Researcher: The target is a DUF1203 domain-containing protein from Opitutae: MSTPVASPIRFAIAPISPEFVQRVRATLRDDFGRTVRVSVAEGGEPLRDQLRRAAPGERIILGGYQAVALPSEFAAIGPVFVSADGADAPPPIRDALPAGYFNRTFALRGYDALDRIAHSTLVEPERAPDEFAAMLARPGVAYLHAHFAGHGCFAARIDRSESDQAARSG

The starting minibinder is: SEEEENEELKKKIYRDLEQFKEFLKKEDDDDPEVKEMIQYIDMSADDISEMKDRREIKENAKILVEYLASENNTDELKELLDVLNQ

The predicted pose of the binder on its target:
Amino acid sequence: MSTPVASPIRFAIAPISPEFVQRVRATLRDDFGRTVRVSVAEGGEPLRDQLRRAAPGERIILGGYQAVALPSEFAAIGPVFVSADGADAPPPIRDALPAGYFNRTFALRGYDALDRIAHSTLVEPERAPDEFAAMLARPGVAYLHAHFAGHGCFAARIDRSESDQAARSG
Amino acid sequence: SEEEENEELKKKIYRDLEQFKEFLKKEDDDDPEVKEMIQYIDMSADDISEMKDRREIKENAKILVEYLASENNTDELKELLDVLNQ
């Protein structure tokens, strides 16, 4: 007789840490302290701070980003492009995929509260909203990361939406 | 000498990273995500080239190589990681 959850868990896709973006732009140093530089986009580079692909000629910065807090056994610092001139903290995108950002199969990783990978799967963009909701519904999953499938570069963090939390509380 | 040993370590790091970049280019040298990884490797190697402390060289190279090996499981990267862990 129990009714299943009436609607999928709602989600929000966040741009990369605004603290990282601001630090990289201001100091030209990434999370590892390595020197970075402003370059000119050829076009198509995934901008994690804007959740879109760069236009040709856009000023961009490549740096190492620590997507998972240390001292997790699965912590890694890998490459991300961010814009040099874009908005510092664009709002999260709710219950939808950013247009044009995920153009092909990508990896989805579910992390537990100890920053360990609990689940991992490959996702088609047209299935991504359903897959996000499904993985967030799994026991022990605290948040998700999307990685571009080619070579595992961090793409975005996905969290349960505050609206979902407010509906539960309210 | 420590200086000579550090230069030999750097030469091994550069050689192995160049081989890995050639591997990436053969898959798709026009893919923005491949270009991103190649640029990141080049940046990391440039930063390592300026280092004089062996622990610093190993720590910086290890972070890069651990990431690469976890995503691209090649024998060459695993062997380099073993050297960096000594």

Where does it sit?

Modeller: Mainly its second and third helices cover target L62, G64, I77, G78 and P79, a patch flanked by R34, R48, R53, R104 and the H151 loop. All structures and binding changes here come from computation, not laboratory measurement. Mutations are always in the binder, and the partners they touch belong to the target.

Researcher: In helix 2, E36 forms a salt bridge with R48 and rests on L62, P79 and F81, while M43 touches V36 and L62. Does the E36Y, M43F mutant gain or lose affinity?

Modeller: It loses predicted affinity. Y36 lies against E45, P46 and F81 but cannot pair with R48, and F43 keeps only L62. Binder E33 also loses its salt bridges, so weaker charge pairing may be responsible.

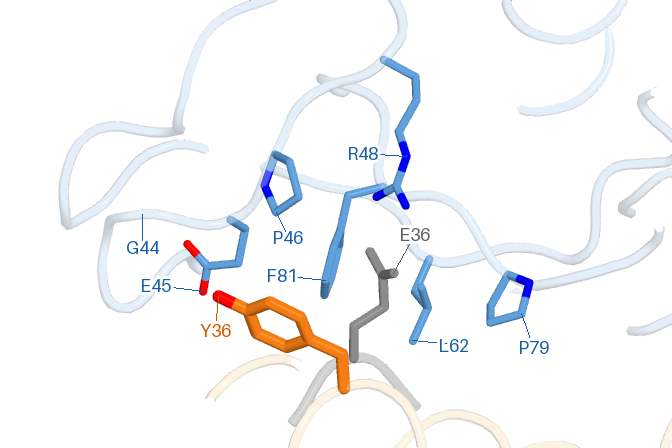
E36Y near target P46, R48 and F81, with the old side chain gray, the new one orange and target residues blue. Throughout, dashed lines are the polar contacts of just the one model drawn; the discussion ignores those that don't recur across predictions.

Researcher: On that helix, M37 touches P79 and S44 hydrogen-bonds to R34. How do M37L and S44V affect binding strength?

Modeller: Predicted strength increases. L37 reaches H151 as well as P79, V44 leans on R34, and binder D47 gains a salt bridge to R34. Snugger nonpolar packing probably helps, and both mutations carry forward.

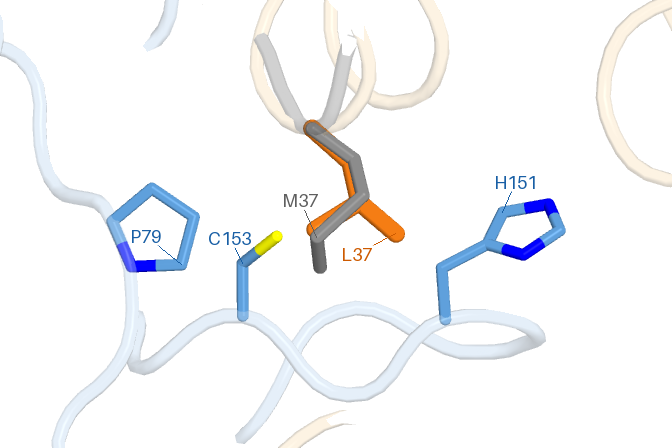
M37L with target P79, H151 and C153.

Researcher: E33 pairs with R53 and R104 and touches F148; N60, in helix 3, hydrogen-bonds to R34. Gain, loss or no change from E33W with N60Q?

Modeller: A large predicted loss. Q60 keeps the R34 bond and adds the F32 backbone, but W33 turns to A149 and H151. Abandoning the arginines may be the cost.

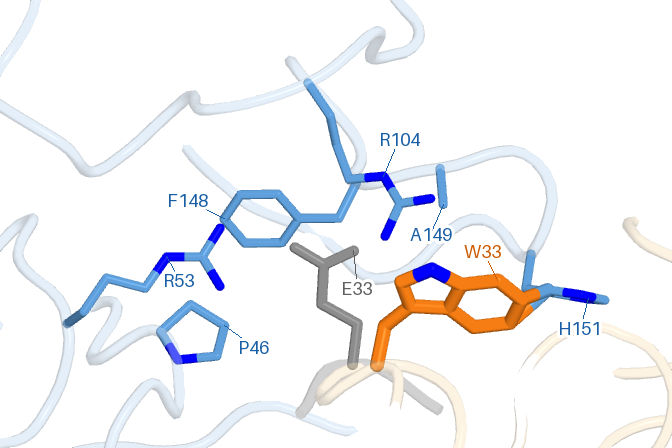
E33W with target R53, R104, A149 and H151.

Researcher: In helix 3, Y67 covers I77 to P79 and bonds to the H151 loop's backbone. E71 pairs with R109 and touches H151 and G152. Do Y67F and E71N improve binding?

Modeller: Yes, modelled binding goes up. F67 gives up the hydrogen bonds but extends its packing to A75, G152 and C153, while N71 bonds to R109 and the A75 backbone. A plain ring may fit this surface better, though either mutation could be responsible. Both join the best design so far.

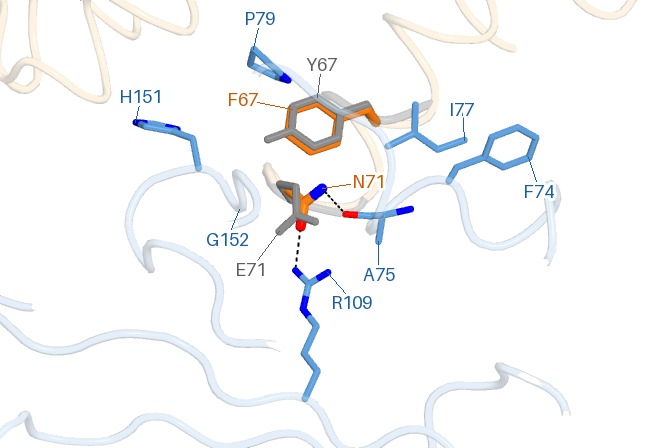
Y67F and E71N with target A75, I77, P79, R109 and H151.

Researcher: E33 still pairs with its arginines, and L37 touches P79 and H151. What happens to affinity with E33Q and L37Q?

Modeller: It is predicted to fall sharply. Q33 retains only F148, and Q37 bonds to the H151 backbone but leaves P79. That bond probably cannot repay the lost charge pairing and nonpolar contact.

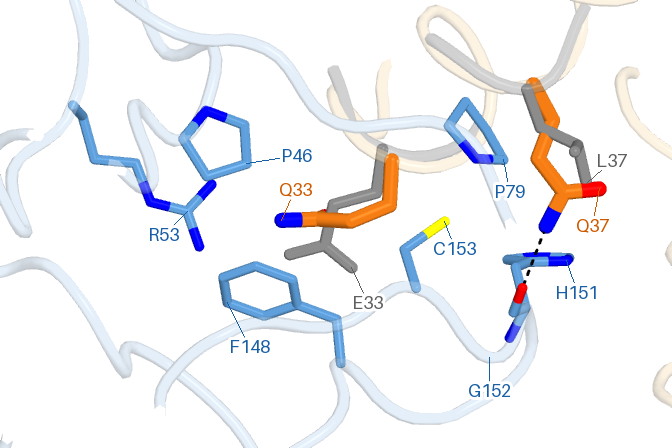
E33Q and L37Q with target R53, P79, F148 and H151.

Researcher: L24, in helix 1, touches H151. In helix 2, V34 grazes H151 and Q39 meets L62. What is the impact of L24Y, V34L and Q39L?

Modeller: Computed binding strength decreases. Y24 and L34 both contact H151, but L39 only brushes L62 and F81, and binder L37 leaves P79. Extra bulk around H151 may shift the helix.

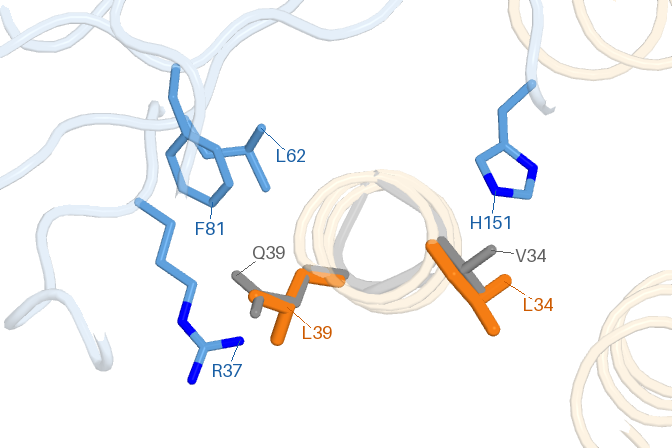
Q39L and V34L with target L62, F81 and H151.

Researcher: E27, in helix 1, bonds to H151, E36 pairs with R48, and helix 2's Y40 lies over G64 and P79. Gain or loss from E27L, E36I and Y40L?

Modeller: A large predicted loss, with no reliable placement of the binder. New contacts cannot be read, but these aliphatic side chains can supply neither charge pairing nor a flat ring.

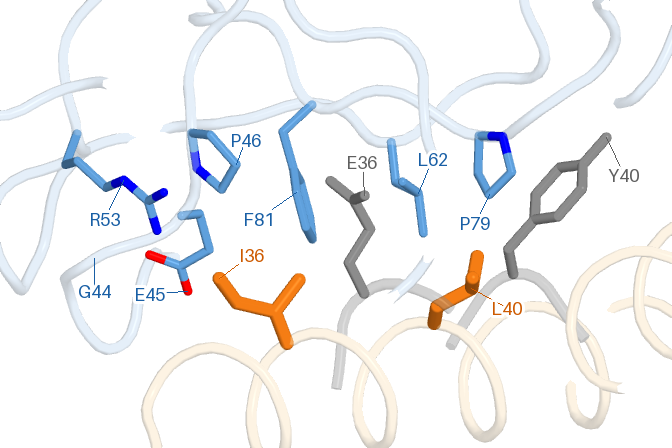
E36I and Y40L with target L62, P79 and F81.

Researcher: L37 sits on P79 and H151, and E66, in helix 3, touches F74. Does the L37M, E66Q mutant bind better?

Modeller: No, it is predicted to bind worse. M37 keeps the same partners, but Q66 finds no stable contact, and binder F67 loses A75 and C153. Helix 3 may be less well seated.

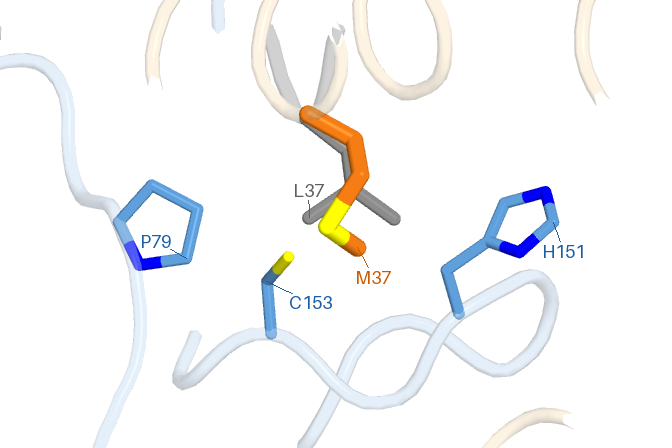
L37M with target P79, H151 and C153.

Researcher: Y40 covers G64 and P79, and V44 leans on R34. Do Y40W and V44L raise or lower affinity?

Modeller: They lower predicted affinity. W40 adds G78 and L44 keeps R34, yet binder L37 loses P79 and F67 loses A75. The larger side chains may nudge their neighbours away.

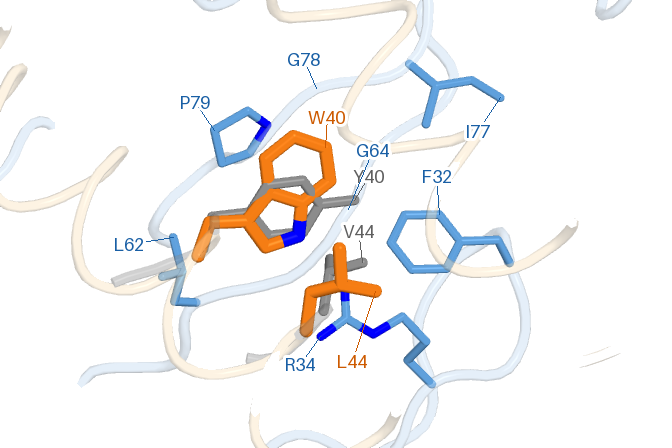
Y40W and V44L with target R34, G64, G78 and P79.

Researcher: L24 touches H151, while N71 bonds to A75 and R109 and rests on H151 and G152. How does binding strength respond to L24A and N71Q?

Modeller: It drops steeply in the prediction. A24 scarcely reaches H151, and Q71 keeps its packing but loses its hydrogen bonds. Both plausibly loosen the hold around that loop.

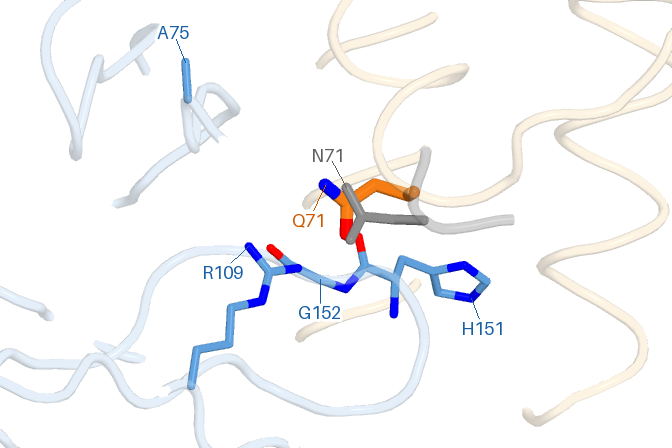
N71Q with target A75, R109, H151 and G152.

Researcher: E33 and E36 pair with arginines, and F67 spans A75, I77 to P79, G152 and C153. Gain, loss or no change from E33Q, E36Q and F67Y?

Modeller: A large computed loss. Q33 keeps only F148, Q36 reduces the R48 salt bridge to a hydrogen bond, and Y67 bonds to the H151 backbone but covers less surface. Lost charge and packing could both contribute.

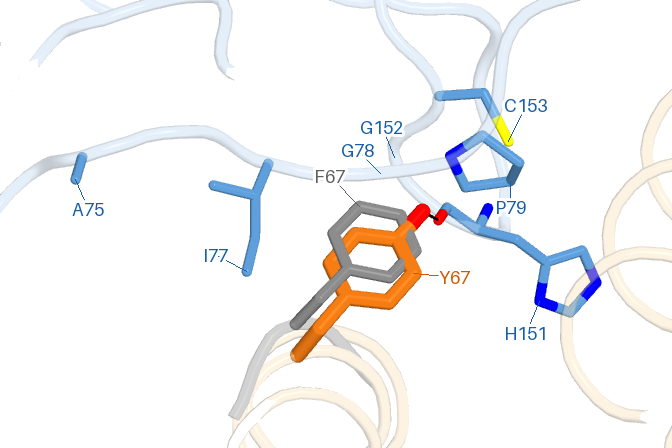
F67Y with target A75, I77, P79 and H151.

Researcher: Y40 rests on G64 and P79, and N60 bonds to R34. Do Y40E and N60D make binding better?

Modeller: No, predicted binding is much worse. E40 pairs with R34, but binder D47 loses that pairing and D60 hardly reaches it. The acids may compete for the arginine, while G64 loses its aromatic cover.

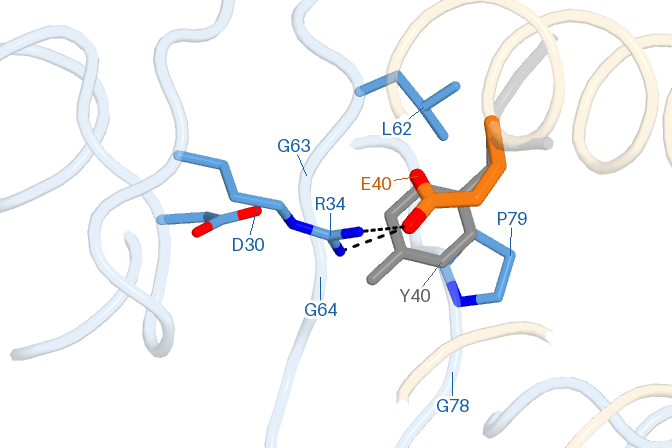
Y40E with target R34, G64 and P79.

Researcher: F23, in helix 1, grazes H151; D47, in helix 2, pairs with R34; F67 spans its broad patch. Is affinity gained or lost with F23M, D47E and F67N?

Modeller: Lost, by prediction. M23 remains peripheral, and E47 keeps R34 while adding a T35 backbone bond. N67 touches only I77, making the missing ring the likeliest cause.

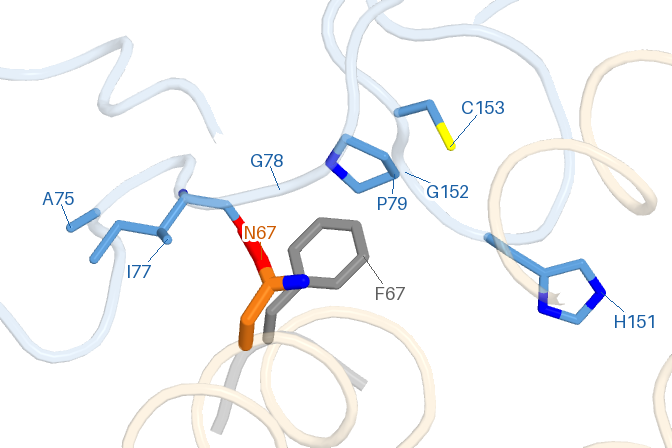
F67N with target A75, I77, P79 and C153.

Researcher: D47 pairs with R34, N60 bonds to it, and helix 3's E59 has no lasting partner. What do D47N, E59K and N60H do to binding strength?

Modeller: Predicted strength increases. N47 touches R34 and bonds to the T35 backbone, H60 lies against F32 and R34, and K59 just brushes F74. Binder Y40 now bonds to R34 and D46 pairs with R37, although E33 loses R53. A better fit around R34 may outweigh that, and all three carry forward.

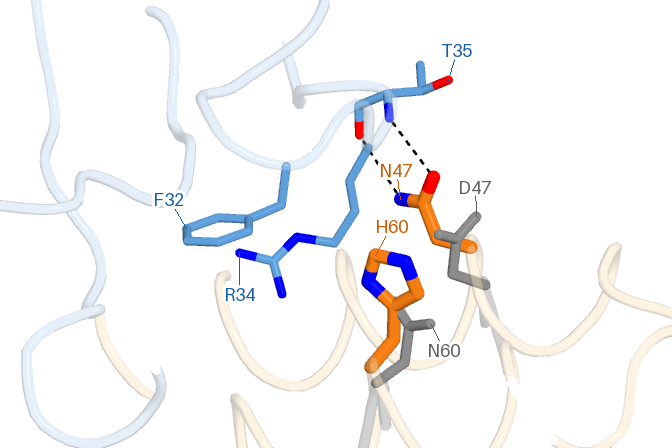
D47N and N60H with target F32, R34 and T35.

Researcher: D31, in a loop, pairs with R104. Y40 bonds to R34 and covers G64, G78 and P79. Gain or loss from D31Y and Y40H?

Modeller: A predicted loss. Y31 merely rests on R104, binder E33 switches from R104 to R53, and H40 keeps only P79. The lost R104 pairing or the smaller ring could explain it.

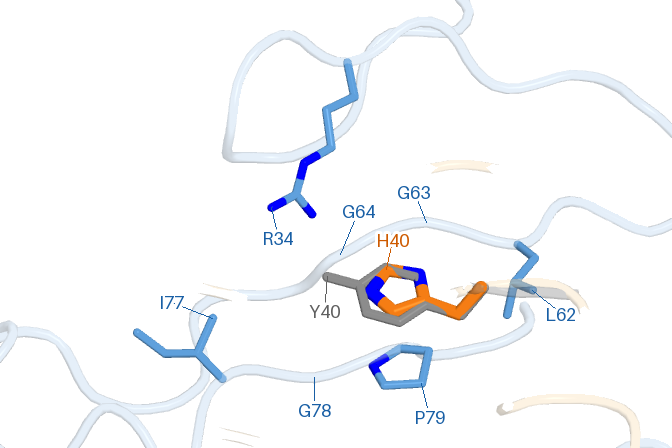
Y40H with target R34, G64, G78 and P79.

Researcher: V44 now only grazes R34, H60 touches F32 and R34, and N71 touches H151. Does reverting with V44S, H60N and N71E improve binding?

Modeller: No, modelled binding is worse. S44 bonds to R34 and E71 regains its R109 salt bridge, but N60 leaves F32 and scarcely meets R34. The histidine's packing may be worth more than those polar links.

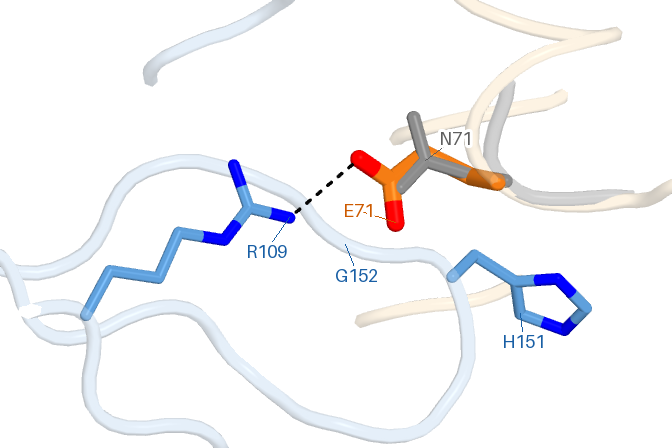
N71E with target R109, H151 and G152.

Researcher: E27 bonds to H151, E36 pairs with R48, and Y40 bonds to R34 while covering P79. How does affinity fare with E27Y, E36N and Y40N?

Modeller: Predicted affinity falls sharply, and the binder's position becomes too uncertain to assign contacts. Short amides probably cannot replace the acid and the ring.

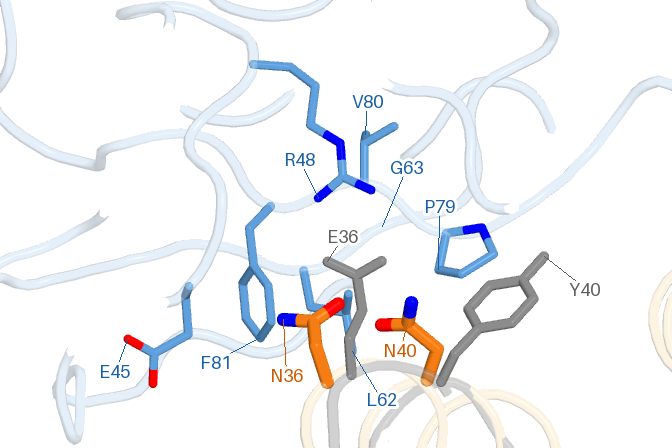
Y40N and E36N, laid onto the earlier design's pose, with target R48, L62, P79 and F81.

Researcher: E33 pairs with R104, touches F148 and bonds to the G150 backbone. Nearby K35 pairs with target E42. What is the impact of E33H and K35R?

Modeller: Predicted binding strength is essentially unaffected. H33 meets P46 and F148 and bonds to R53, while R35 pairs with E42 and E45 and bonds to the G43 backbone. These may offset the lost R104 bridge, so an acid at 33 seems dispensable in this setting. Neither mutation is kept.

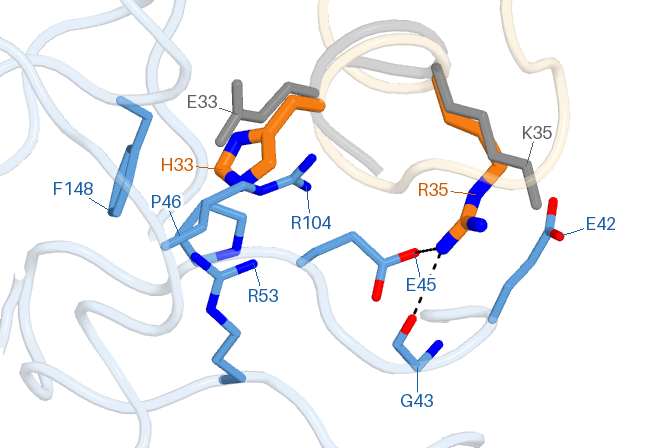
E33H and K35R with target E42, E45, P46, R53 and F148.

Researcher: Which design is best overall?

Modeller: The one carrying M37L, S44V, D47N, E59K, N60H, Y67F and E71N, with a confidently modelled interface and far better predicted binding than the start: SEEEENEELKKKIYRDLEQFKEFLKKEDDDDPEVKELIQYIDMVADNISEMKDRREIKKHAKILVEFLASNNNTDELKELLDVLNQ

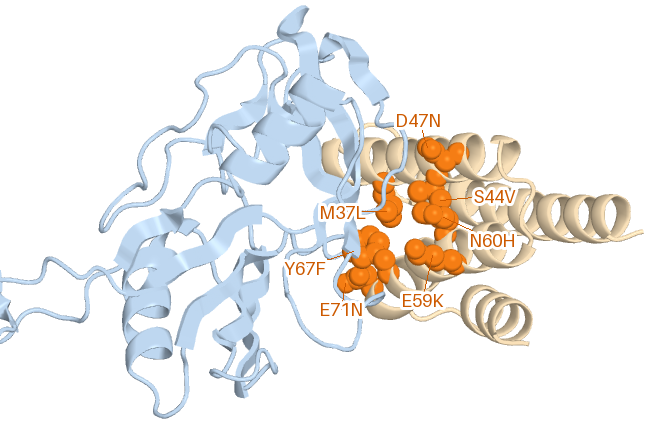
The final complex, target pale blue and binder pale orange, with side chains that differ from the start as orange spheres.

Researcher: What does this target want from a binder?

Modeller: Mutations always came in groups, so individual roles are inferred. The predictions favor aromatic rings, Y40 and F67, over the target's G78 and P79, with L37 and N71 beside H151. They favor N47 and H60 around R34, and complementary charges at the edge: E36 for R48, D31 and E33 for R104, D46 for R37, and a basic residue at 35 for E42. Position 33 tolerates histidine when R35 accompanies it. They disfavor removing the acid at 36, replacing tyrosine at 40, shrinking the ring at 67, glutamine or tryptophan at 33, and crowding R34 with acids.